The target is a bacterial DUF3795 domain-containing protein.

Target sequence: MKQLIACCGLDCESCDARIATVKNDDELREKTAQKWSAMNNAPEITAATINCMGCRADGVKFAYCSDYCEIRKCVSGKGFNTCGDCDELDSCQIVGAVLQHAPGARENLM

Starting nanobody, numbered sequentially along the chain: DVQLQASGGGSVQAGGSLRLSCVASQNSSYFFSVGWYRQVPGSQRERVALILFFKADYAGSVEGRFTISRDNAKNSIYLQMNNLKPEDSAVYYCRAESERDYWGQGTQVTVSS

Here is the predicted structure of the unmutated complex.
Amino acid sequence: MKQLIACCGLDCESCDARIATVKNDDELREKTAQKWSAMNNAPEITAATINCMGCRADGVKFAYCSDYCEIRKCVSGKGFNTCGDCDELDSCQIVGAVLQHAPGARENLM
Amino acid sequence: DVQLQASGGGSVQAGGSLRLSCVASQNSSYFFSVGWYRQVPGSQRERVALILFFKADYAGSVEGRFTISRDNAKNSIYLQMNNLKPEDSAVYYCRAESERDYWGQGTQVTVSS
């Protein structure tokens, strides 16, 4: 299992918040904040809040991922590394919707 | 039971704009995926736009012209449609996903040449 694969199987290697953080790229932070705040009508998302080292990595995580993501909470609460460790993966409707929209995520969890 | 109510459709000339709205009957903060689909009679329903977490994805035929967004405080999902073409005419359906898959009833968009 690669370290940058999220609990749900999405790939944090391609996440703009993580990329901006590890490269300390303030232009990318600003672009990402503009995109995410407009997408969610969420003016609290600013360049200063675009910080993430990755879902399963040590360090800072974007507020949604650290505070609200039910998939990450479930994985953490069961003591797993990812949803790939869960016997209910094939029947889970929570992560199942992620896997339906992003089929490569299932392969990342294997 | 969550109900999605779609609105904002109508008739418009080619090159015009419309904004579709979809209001959820309950708190929408639980939806990790929201989207818009469209269907013309005799065809399969096709995905037009999707938000999965913080990534938006668009059908190639609408990319650059359509923008999906959401507002959890208003329990609402939106589709801004610019530079409309006659081939965009369809019934548009909103969709929201959490532990269950919810669909709106649809709103008709008609673009005349």
């Amino acid at each position: 299992m690669k370290q940058l694969i999220a609990c749900c199987g999405l790939d944090c290697e391609s996440c703009d918040a993580r990329i901006a953080t590890v490269k300390n790229d303030d232009e990318l932070r600003e672009k990402t904040a503009q995109k995410w705040s407009a997408m969610n009508n969420a003016p609290e998302i600013t360049a200063a809040t675009i910080n993430c080292m990755g879902c399963r990595a040590d360090g800072v995580k974007f507020a949604y991922c650290s505070d609200y993501c039910e998939i990450r909470k479930c994985v953490s609460g069961k003591g797993f590394n990812t949803c790939g460790d869960c016997d209910e993966l094939d029947s889970c409707q929570i992560v199942g919707a992620v896997l339906q929209h992003a089929p490569g995520a299932r392969e990342n969890l294997m | 039971d969550v109900q999605l109510q779609a609105s904002g459709g109508g008739s418009v000339q080619a090159g015009g704009s419309l904004r579709l709205s979809c209001v959820a009957s309950q708190n929408s903060s639980y939806f990790f995926s929201v989207g818009w689909y469209r269907q013309v009679p005799g065809s399969q329903r096709e995905r037009v736009a999707l938000i999965l977490f913080f990534k938006a994805d668009y059908a190639g035929s609408v990319e650059g012209r359509f923008t999906i967004s959401r507002d959890n405080a208003k329990n609402s999902i939106y589709l801004q449609m610019n530079n409309l073409k006659p081939e965009d005419s369809a019934v548009y359906y909103c969709r929201a996903e959490s532990e269950r898959d919810y669909w709106g009833q649809g709103t008709q968009v008609t673009v005349s040449s």

All structures and effects here are computed: a prediction, rather than an experiment, decides each outcome.

## Mutant 1

Problem: The binder's CDR2 takes L to N at position 50, L to V at 52, F to L at 53 and K to S at 55. L50 rests against target H101 and F53 against target L10, Y64 and V98, while L52 and K55 only graze the target. How does this compare with the starting design, the first parent?

Solution: It is predicted to bind far more weakly, and is dropped. No reliable pose emerges. Shrinking several neighbouring side chains may remove too much nonpolar surface.

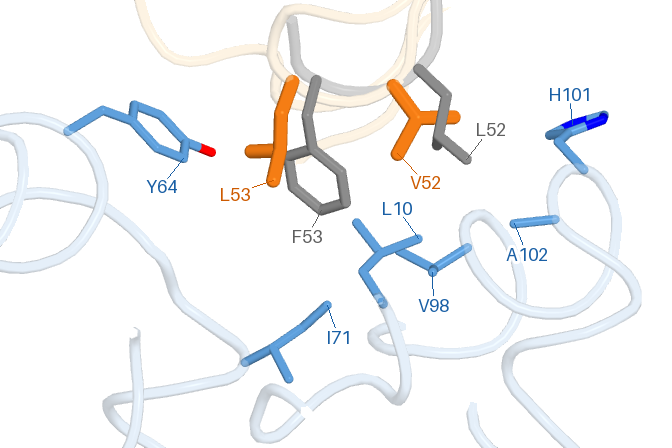
Binder F to L at 53 and L to V at 52 near target L10, Y64, V98 and H101, with old side chains gray, new ones orange and target residues blue. Throughout, dashed lines are the polar contacts of just the one model drawn; the text counts only contacts that most of the models share.

## Mutant 2

Problem: Binder S33 hydrogen-bonds to target H101, and binder E99 lies against target I94. What follows from S to A at position 33 and E to R at 99?

Solution: Predicted affinity rises, and this becomes the parent. A33 loses the hydrogen bond, but R99 keeps the I94 contact and forms a salt bridge with target E70. Replacing a negative charge with a positive one near that acid probably helps, though neither mutation is tested alone.

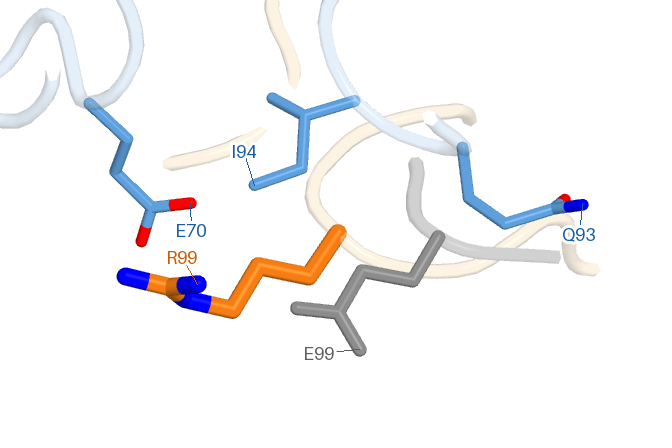
Binder E to R at 99, with target E70, Q93 and I94.

## Mutant 3

Problem: Binder L50 touches target H101, which binder L52 also brushes. What do L to Q at position 50 and L to I at 52 do?

Solution: The pair is predicted to be very damaging and is discarded. With no dependable complex to inspect, either glutamine's polarity or isoleucine's different branching could be responsible.

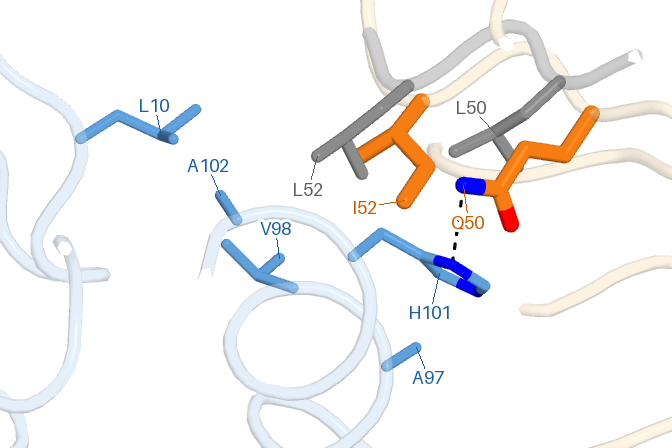
Binder L to Q at 50 and L to I at 52, with target V98, H101 and A102.

## Mutant 4

Problem: In CDR1, S29 skims target Y64, and F32 covers target I94, A97 and V98. What comes of S to L at position 29 and F to T at 32?

Solution: This mutant is predicted to bind more tightly and becomes the parent. L29 has no lasting contact and T32 keeps only A97. Binder R99 lies less closely against target E70 but retains its salt bridge. Meanwhile, binder L52 settles against target V98, and binder R70 and R95 hydrogen-bond to target N40 and Q100, respectively. Removing the ring may let the binder seat better.

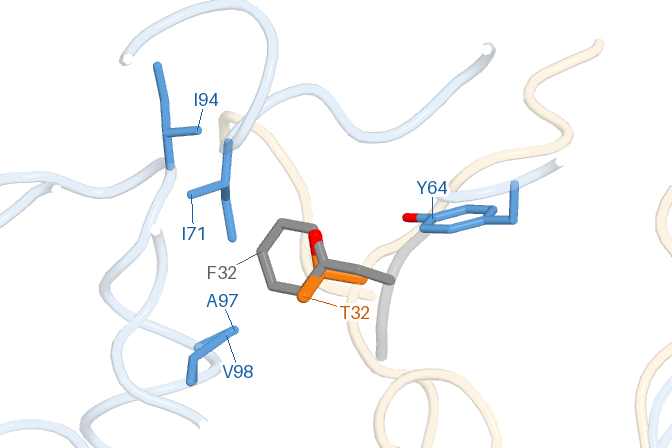
Binder F to T at 32, with target I94, A97 and V98.

## Mutant 5

Problem: Binder Y30 lies against target Y64 and Y68, and binder L50 against target H101. How do Y to K at position 30 and L to Y at 50 fare?

Solution: They are expected to hurt, so the parent stays. Y50 touches H101 and hydrogen-bonds to its backbone, and binder R47 also presses against H101. K30, however, leaves both tyrosines and merely grazes target E70. The lost aromatic packing may outweigh the additions.

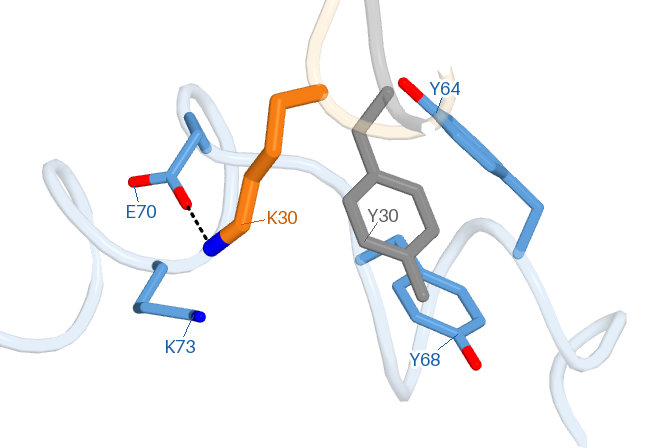
Binder Y to K at 30, with target Y64, Y68 and E70.

## Mutant 6

Problem: The mutations are Y to F at position 30, L to K at 50, I to V at 51 and F to S at 54. In the parent, Y30 meets target Y64 and Y68, L50 meets target H101, I51 meets target M39, and F54 meets target W36, N40, F62 and Y64. What happens?

Solution: Predicted affinity falls sharply, and none is kept. The pose is uncertain, but removing a ring from an aromatic cluster and putting a charge at 50 are both plausible causes.

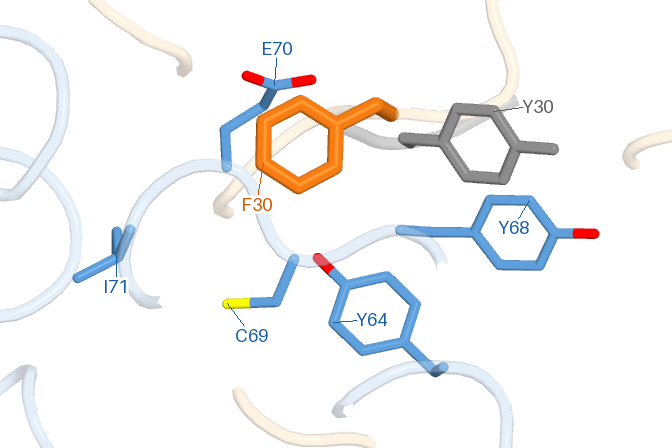
Binder Y to F at 30, laid onto the parent's pose, with target Y64 and Y68.

## Mutant 7

Problem: In CDR3, R95 hydrogen-bonds to target Q100, while S98 lightly touches target Q93 and I94. What is the effect of R to K at position 95 and S to Y at 98?

Solution: The pair is predicted to be harmless but no better, and the parent stays. K95 loses the bond to Q100, while Y98 lies against target E70 and hydrogen-bonds to it. These changes may cancel, or both may matter little.

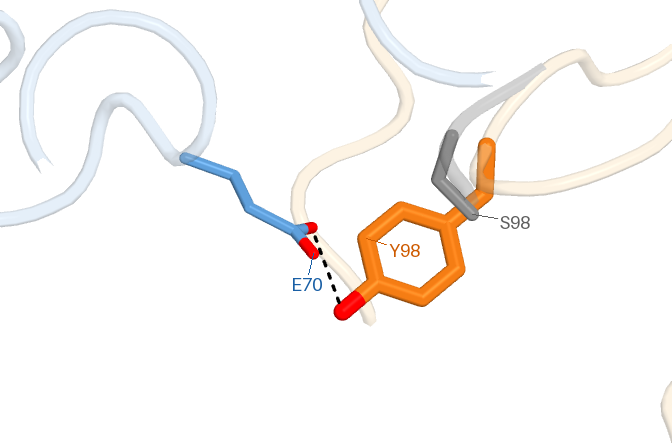
Binder S to Y at 98, with target E70.

## Mutant 8

Problem: Binder F53 contacts target L10, Y64 and V98, and binder R95 bonds to target Q100. What about F to I at position 53 with R to L at 95?

Solution: They are predicted to be tolerated, without displacing the parent. I53 keeps only Y64 and L95 has no stable contact, but binder L52 gains target H101 and A102. That extra packing may compensate, and the Q100 bond looks dispensable.

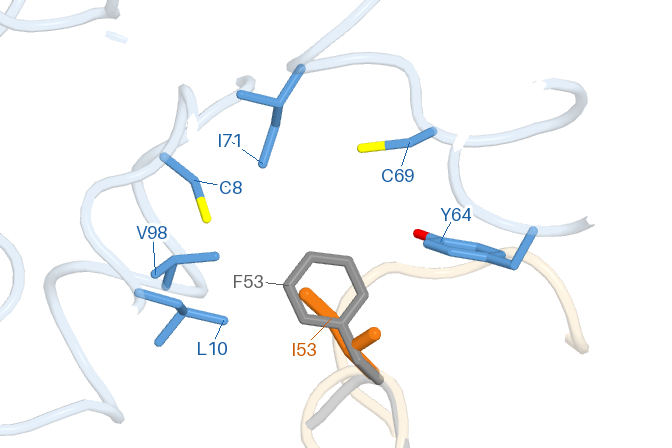
Binder F to I at 53, with target L10, Y64 and V98.

## Mutant 9

Problem: Binder L50 leans on target H101, and binder R100 just reaches target Q93. How does the binder respond to L to A at position 50 and R to E at 100?

Solution: It is predicted to bind much more weakly, so both are rejected. A50 scarcely reaches H101, E100 has no lasting contact, and binder R70 loses a backbone hydrogen bond with target N41. Lost packing at 50 is a likely cause, though the charge reversal may contribute.

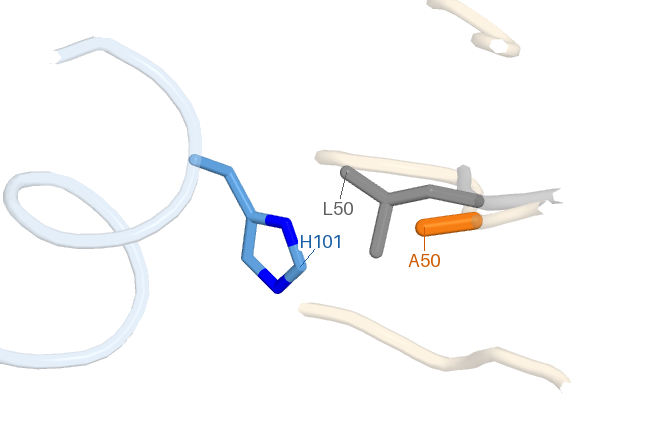
Binder L to A at 50, with target H101.

## Mutant 10

Problem: This mutant has S to N at position 28, Y to F at 30, L to F at 52 and E to Q at 97. S28 has no steady partner, Y30 touches target Y64 and Y68, and L52 touches target V98. E97 contacts target A97 and hydrogen-bonds to target H101. Where does predicted affinity go?

Solution: It falls, and the parent stays. F52 reaches target L10, H101 and A102, and binder F53 gains target C8. But F30 loses Y64, Q97 loses the H101 bond, and binder R95 and R99 lose their hydrogen bond and salt bridge. The added packing apparently cannot replace these.

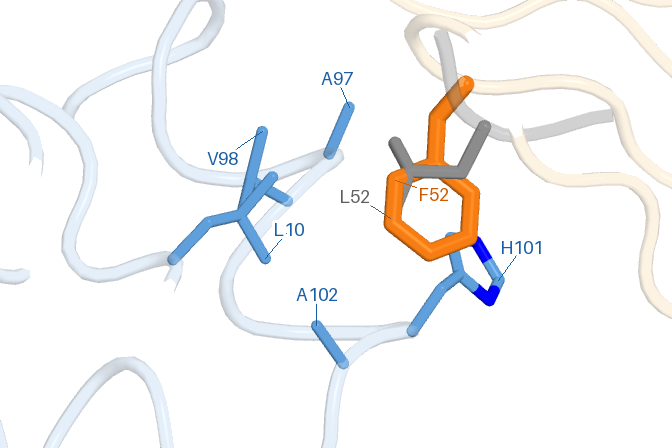
Binder L to F at 52, with target L10, V98, H101 and A102.

## Mutant 11

Problem: Consider L to I at position 52, A to G at 56, R to Y at 99 and D to Q at 101. L52 contacts target V98, A56 grazes target M39, R99 pairs with target E70, and binder D101 has no regular partner. What is the result?

Solution: The set is predicted to be highly damaging and is dropped. No trustworthy pose is found. Tyrosine cannot form the salt bridge, and the reshaped side chain at 52 may add to the cost.

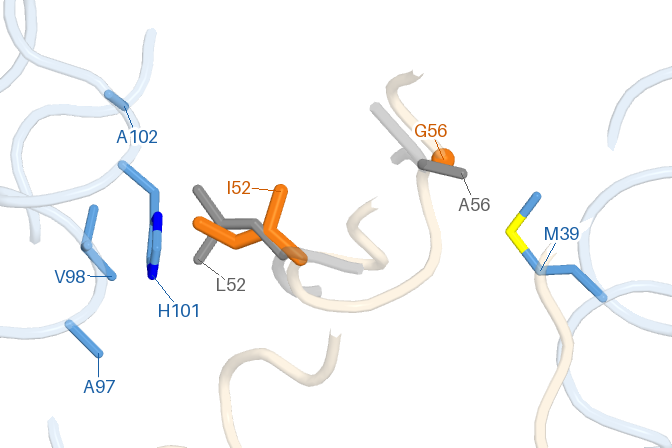
Binder L to I at 52 and A to G at 56, with target M39, V98 and H101.

## Mutant 12

Problem: Binder F54 nestles among target W36, N40, F62 and Y64, and binder A56 brushes target M39. What do F to Y at position 54 and A to Y at 56 bring?

Solution: They are expected to hurt badly, and neither is kept. Y54 holds the aromatic partners but loses N40, Y56 presses against target K35 and M39, and binder L29 gains target Y68. The contacts do not explain so large a drop, though bulk at 56 might strain the fit.

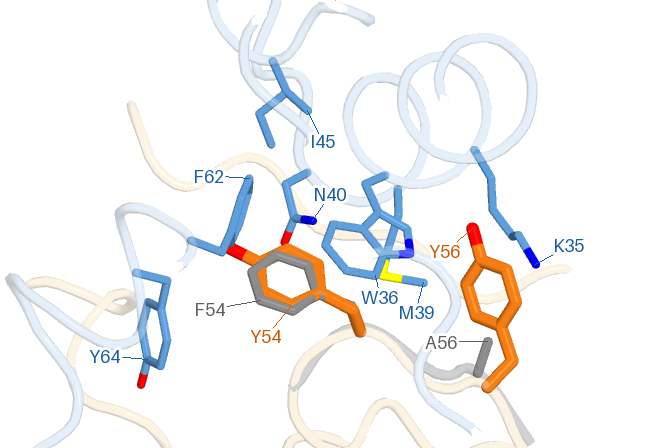
Binder F to Y at 54 and A to Y at 56, with target K35, W36, M39, F62 and Y64.

## Mutant 13

Problem: The binder takes L to G at position 52, F to Y at 53, R to Q at 95 and R to K at 99. L52 and F53 share target V98, F53 also meets target L10 and Y64, and the arginines bond to target Q100 and E70, respectively. How does it compare?

Solution: Predicted affinity drops steeply, leaving the parent in place. The placement is unreliable, but glycine strips the side chain from 52 and tyrosine brings a hydroxyl into largely nonpolar surroundings. Either could be costly.

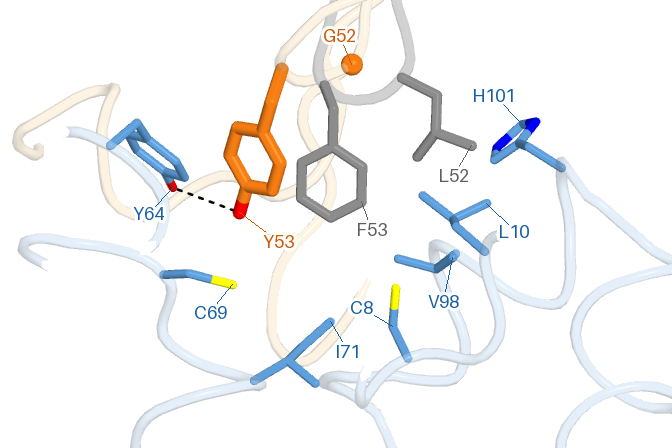
Binder L to G at 52 and F to Y at 53, with target L10, Y64 and V98.

## Mutant 14

Problem: Binder L52 and F53 cover target V98, while binder E97 bonds to target H101 and binder R99 to target E70. What follows from L to Y at position 52, F to M at 53, E to R at 97 and R to L at 99?

Solution: The mutant is predicted to bind far more weakly and is set aside. It has no convincing pose. Disturbing the nonpolar core and both polar links together probably leaves too little to position the binder.

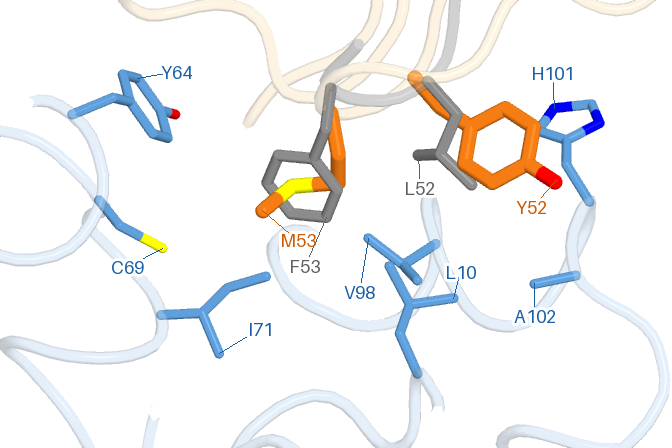
Binder L to Y at 52 and F to M at 53, with target L10, Y64, V98 and H101.

## Mutant 15

Problem: Y to F at position 30 and K to Y at 55 join R to K at 95 and S to Y at 98. Y30 contacts target Y64 and Y68, K55 grazes target M39, R95 bonds to target Q100, and S98 skims target Q93 and I94. What is the outcome?

Solution: The combination is predicted to be advantageous and becomes the parent. F30 keeps both tyrosines, Y55 and K95 touch the target only lightly, and Y98 rests against target E70. The mutations at 95 and 98 are neutral together in mutant 7, which points to 30, 55 or the combination. The contacts do not settle which.

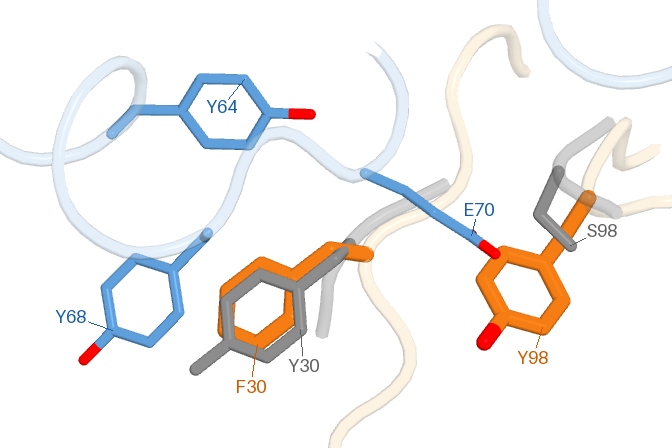
Binder Y to F at 30 and S to Y at 98, with target Y64, Y68 and E70.

## Mutant 16

Problem: Binder L52 sits against target V98, and binder Y55 brushes target M39. How do L to F at position 52 and Y to F at 55 fare?

Solution: They are predicted to be harmful and are not kept. F52 adds target L10, H101 and A102, while F55 stays peripheral. Binder F30, F54 and E97 lose their packing against target Y68, N40 and A97, respectively. As in mutant 10, a ring at 52 may gain local contact at the expense of the wider fit.

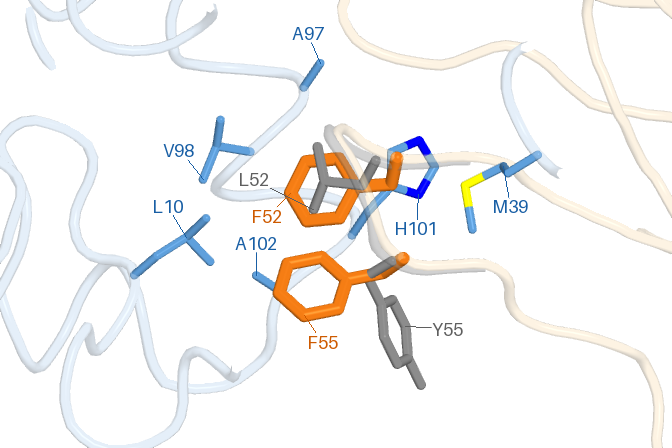
Binder L to F at 52 and Y to F at 55, with target L10, M39, V98 and H101.

## Mutant 17

Problem: Binder L52 contacts target V98, and binder K95 just reaches target Q100. What happens with L to I at position 52 and K to T at 95?

Solution: Predicted affinity falls, so the parent stays. I52 trades V98 for target H101, T95 has no steady contact, and binder R99 loses target I94. Since other replacements at 95 appear tolerated, isoleucine's shape is the likelier cause.

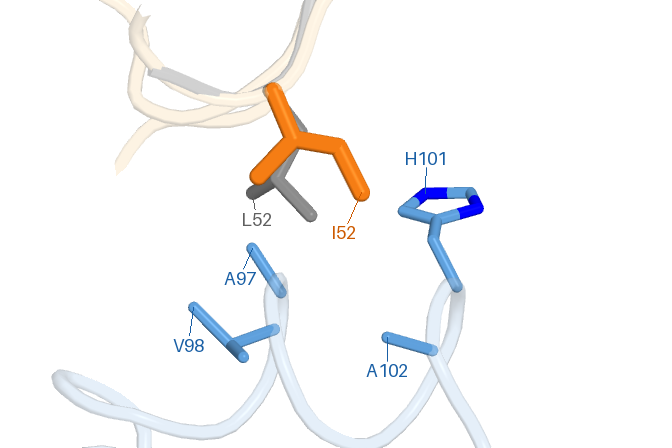
Binder L to I at 52, with target V98 and H101.

## Mutant 18

Problem: Binder F53 contacts target L10, Y64, C69 and V98, while binder R99 pairs with target E70 and touches target I94. What do F to G at position 53 and R to F at 99 do?

Solution: They are expected to hurt greatly and are rejected. The binder shifts, with G53 grazing target M39 and N40, and F99 meeting target Q93. Binder F30, T32 and F54 lose contacts, while new ones form elsewhere. Losing both a central side chain and the salt bridge probably unseats it.

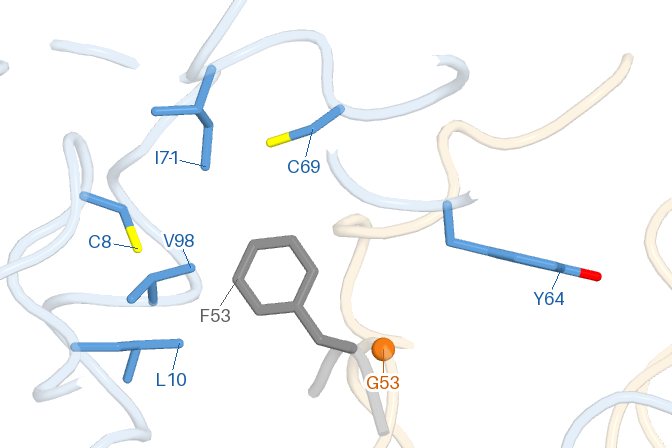
Binder F to G at 53, with target L10, Y64, C69 and V98.

## Mutant 19

Problem: Binder F54 touches target W36, N40, F62 and Y64, and binder Y98 touches target E70. What comes of F to Y at position 54 and Y to H at 98?

Solution: The pair is predicted to be tolerated, with no clear gain, and the parent stays. Y54 keeps the same partners, while H98 only skims E70. The site seems to accept a hydroxyl at 54, which casts suspicion on Y56 in mutant 12.

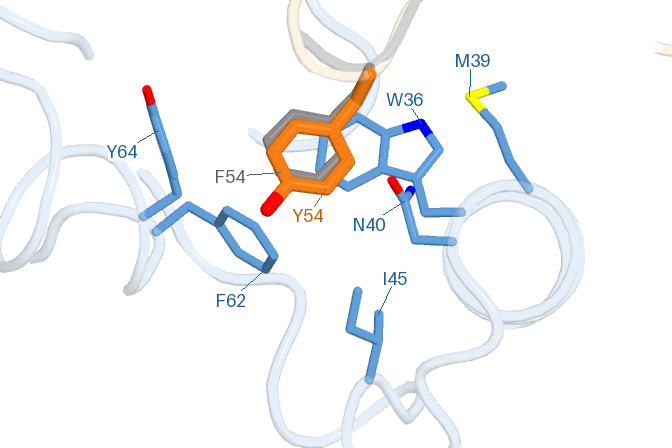
Binder F to Y at 54, with target W36, N40, F62 and Y64.

## What the target wants

The best design is mutant 15, which also carries the mutations of mutants 2 and 4. It has a confidently modelled interface and is predicted to bind far more tightly than the start.

Final sequence: DVQLQASGGGSVQAGGSLRLSCVASQNSLFFTAVGWYRQVPGSQRERVALILFFYADYAGSVEGRFTISRDNAKNSIYLQMNNLKPEDSAVYYCKAEYRRDYWGQGTQVTVSS

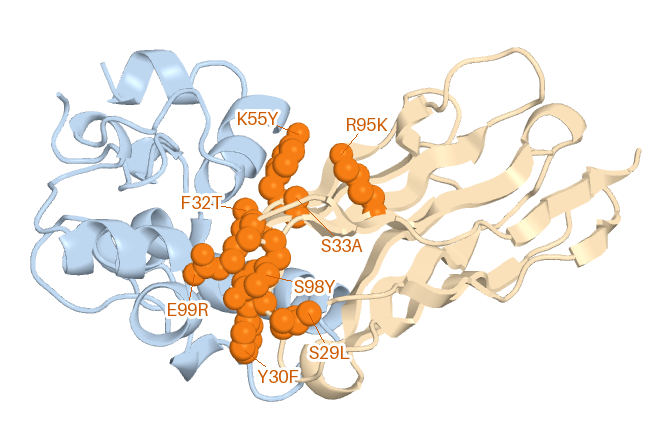
The final complex, with the target pale blue, the binder pale orange and side chains that differ from the start as orange spheres.

The predictions favor a nonpolar CDR2 core, with leucine at 50 against target H101 and leucine at 52 against target V98. Every mutant that replaces either fares worse, though always with other mutations present. Position 53 suits a hydrophobic side chain near target L10 and Y64, with phenylalanine retained and isoleucine tolerated in one pairing. Aromatic rings suit 54, against target W36, F62 and Y64, and 30, against target Y64 and Y68. Position 32 does well with a small threonine.

Around this core, they favor glutamate at 97 bonding to target H101 and arginine at 99 pairing with target E70. Binder I51 and framework residues S69, R70 and D71 hold the target's M39 to N41 stretch, while binder R47 bonds to target H101. Positions 95 and 98 seem permissive.

The predictions argue against glycine at 52 or 53, bulk at 56, loss of the ring at 30 or 54, and added local contacts that cost the binder its fit elsewhere.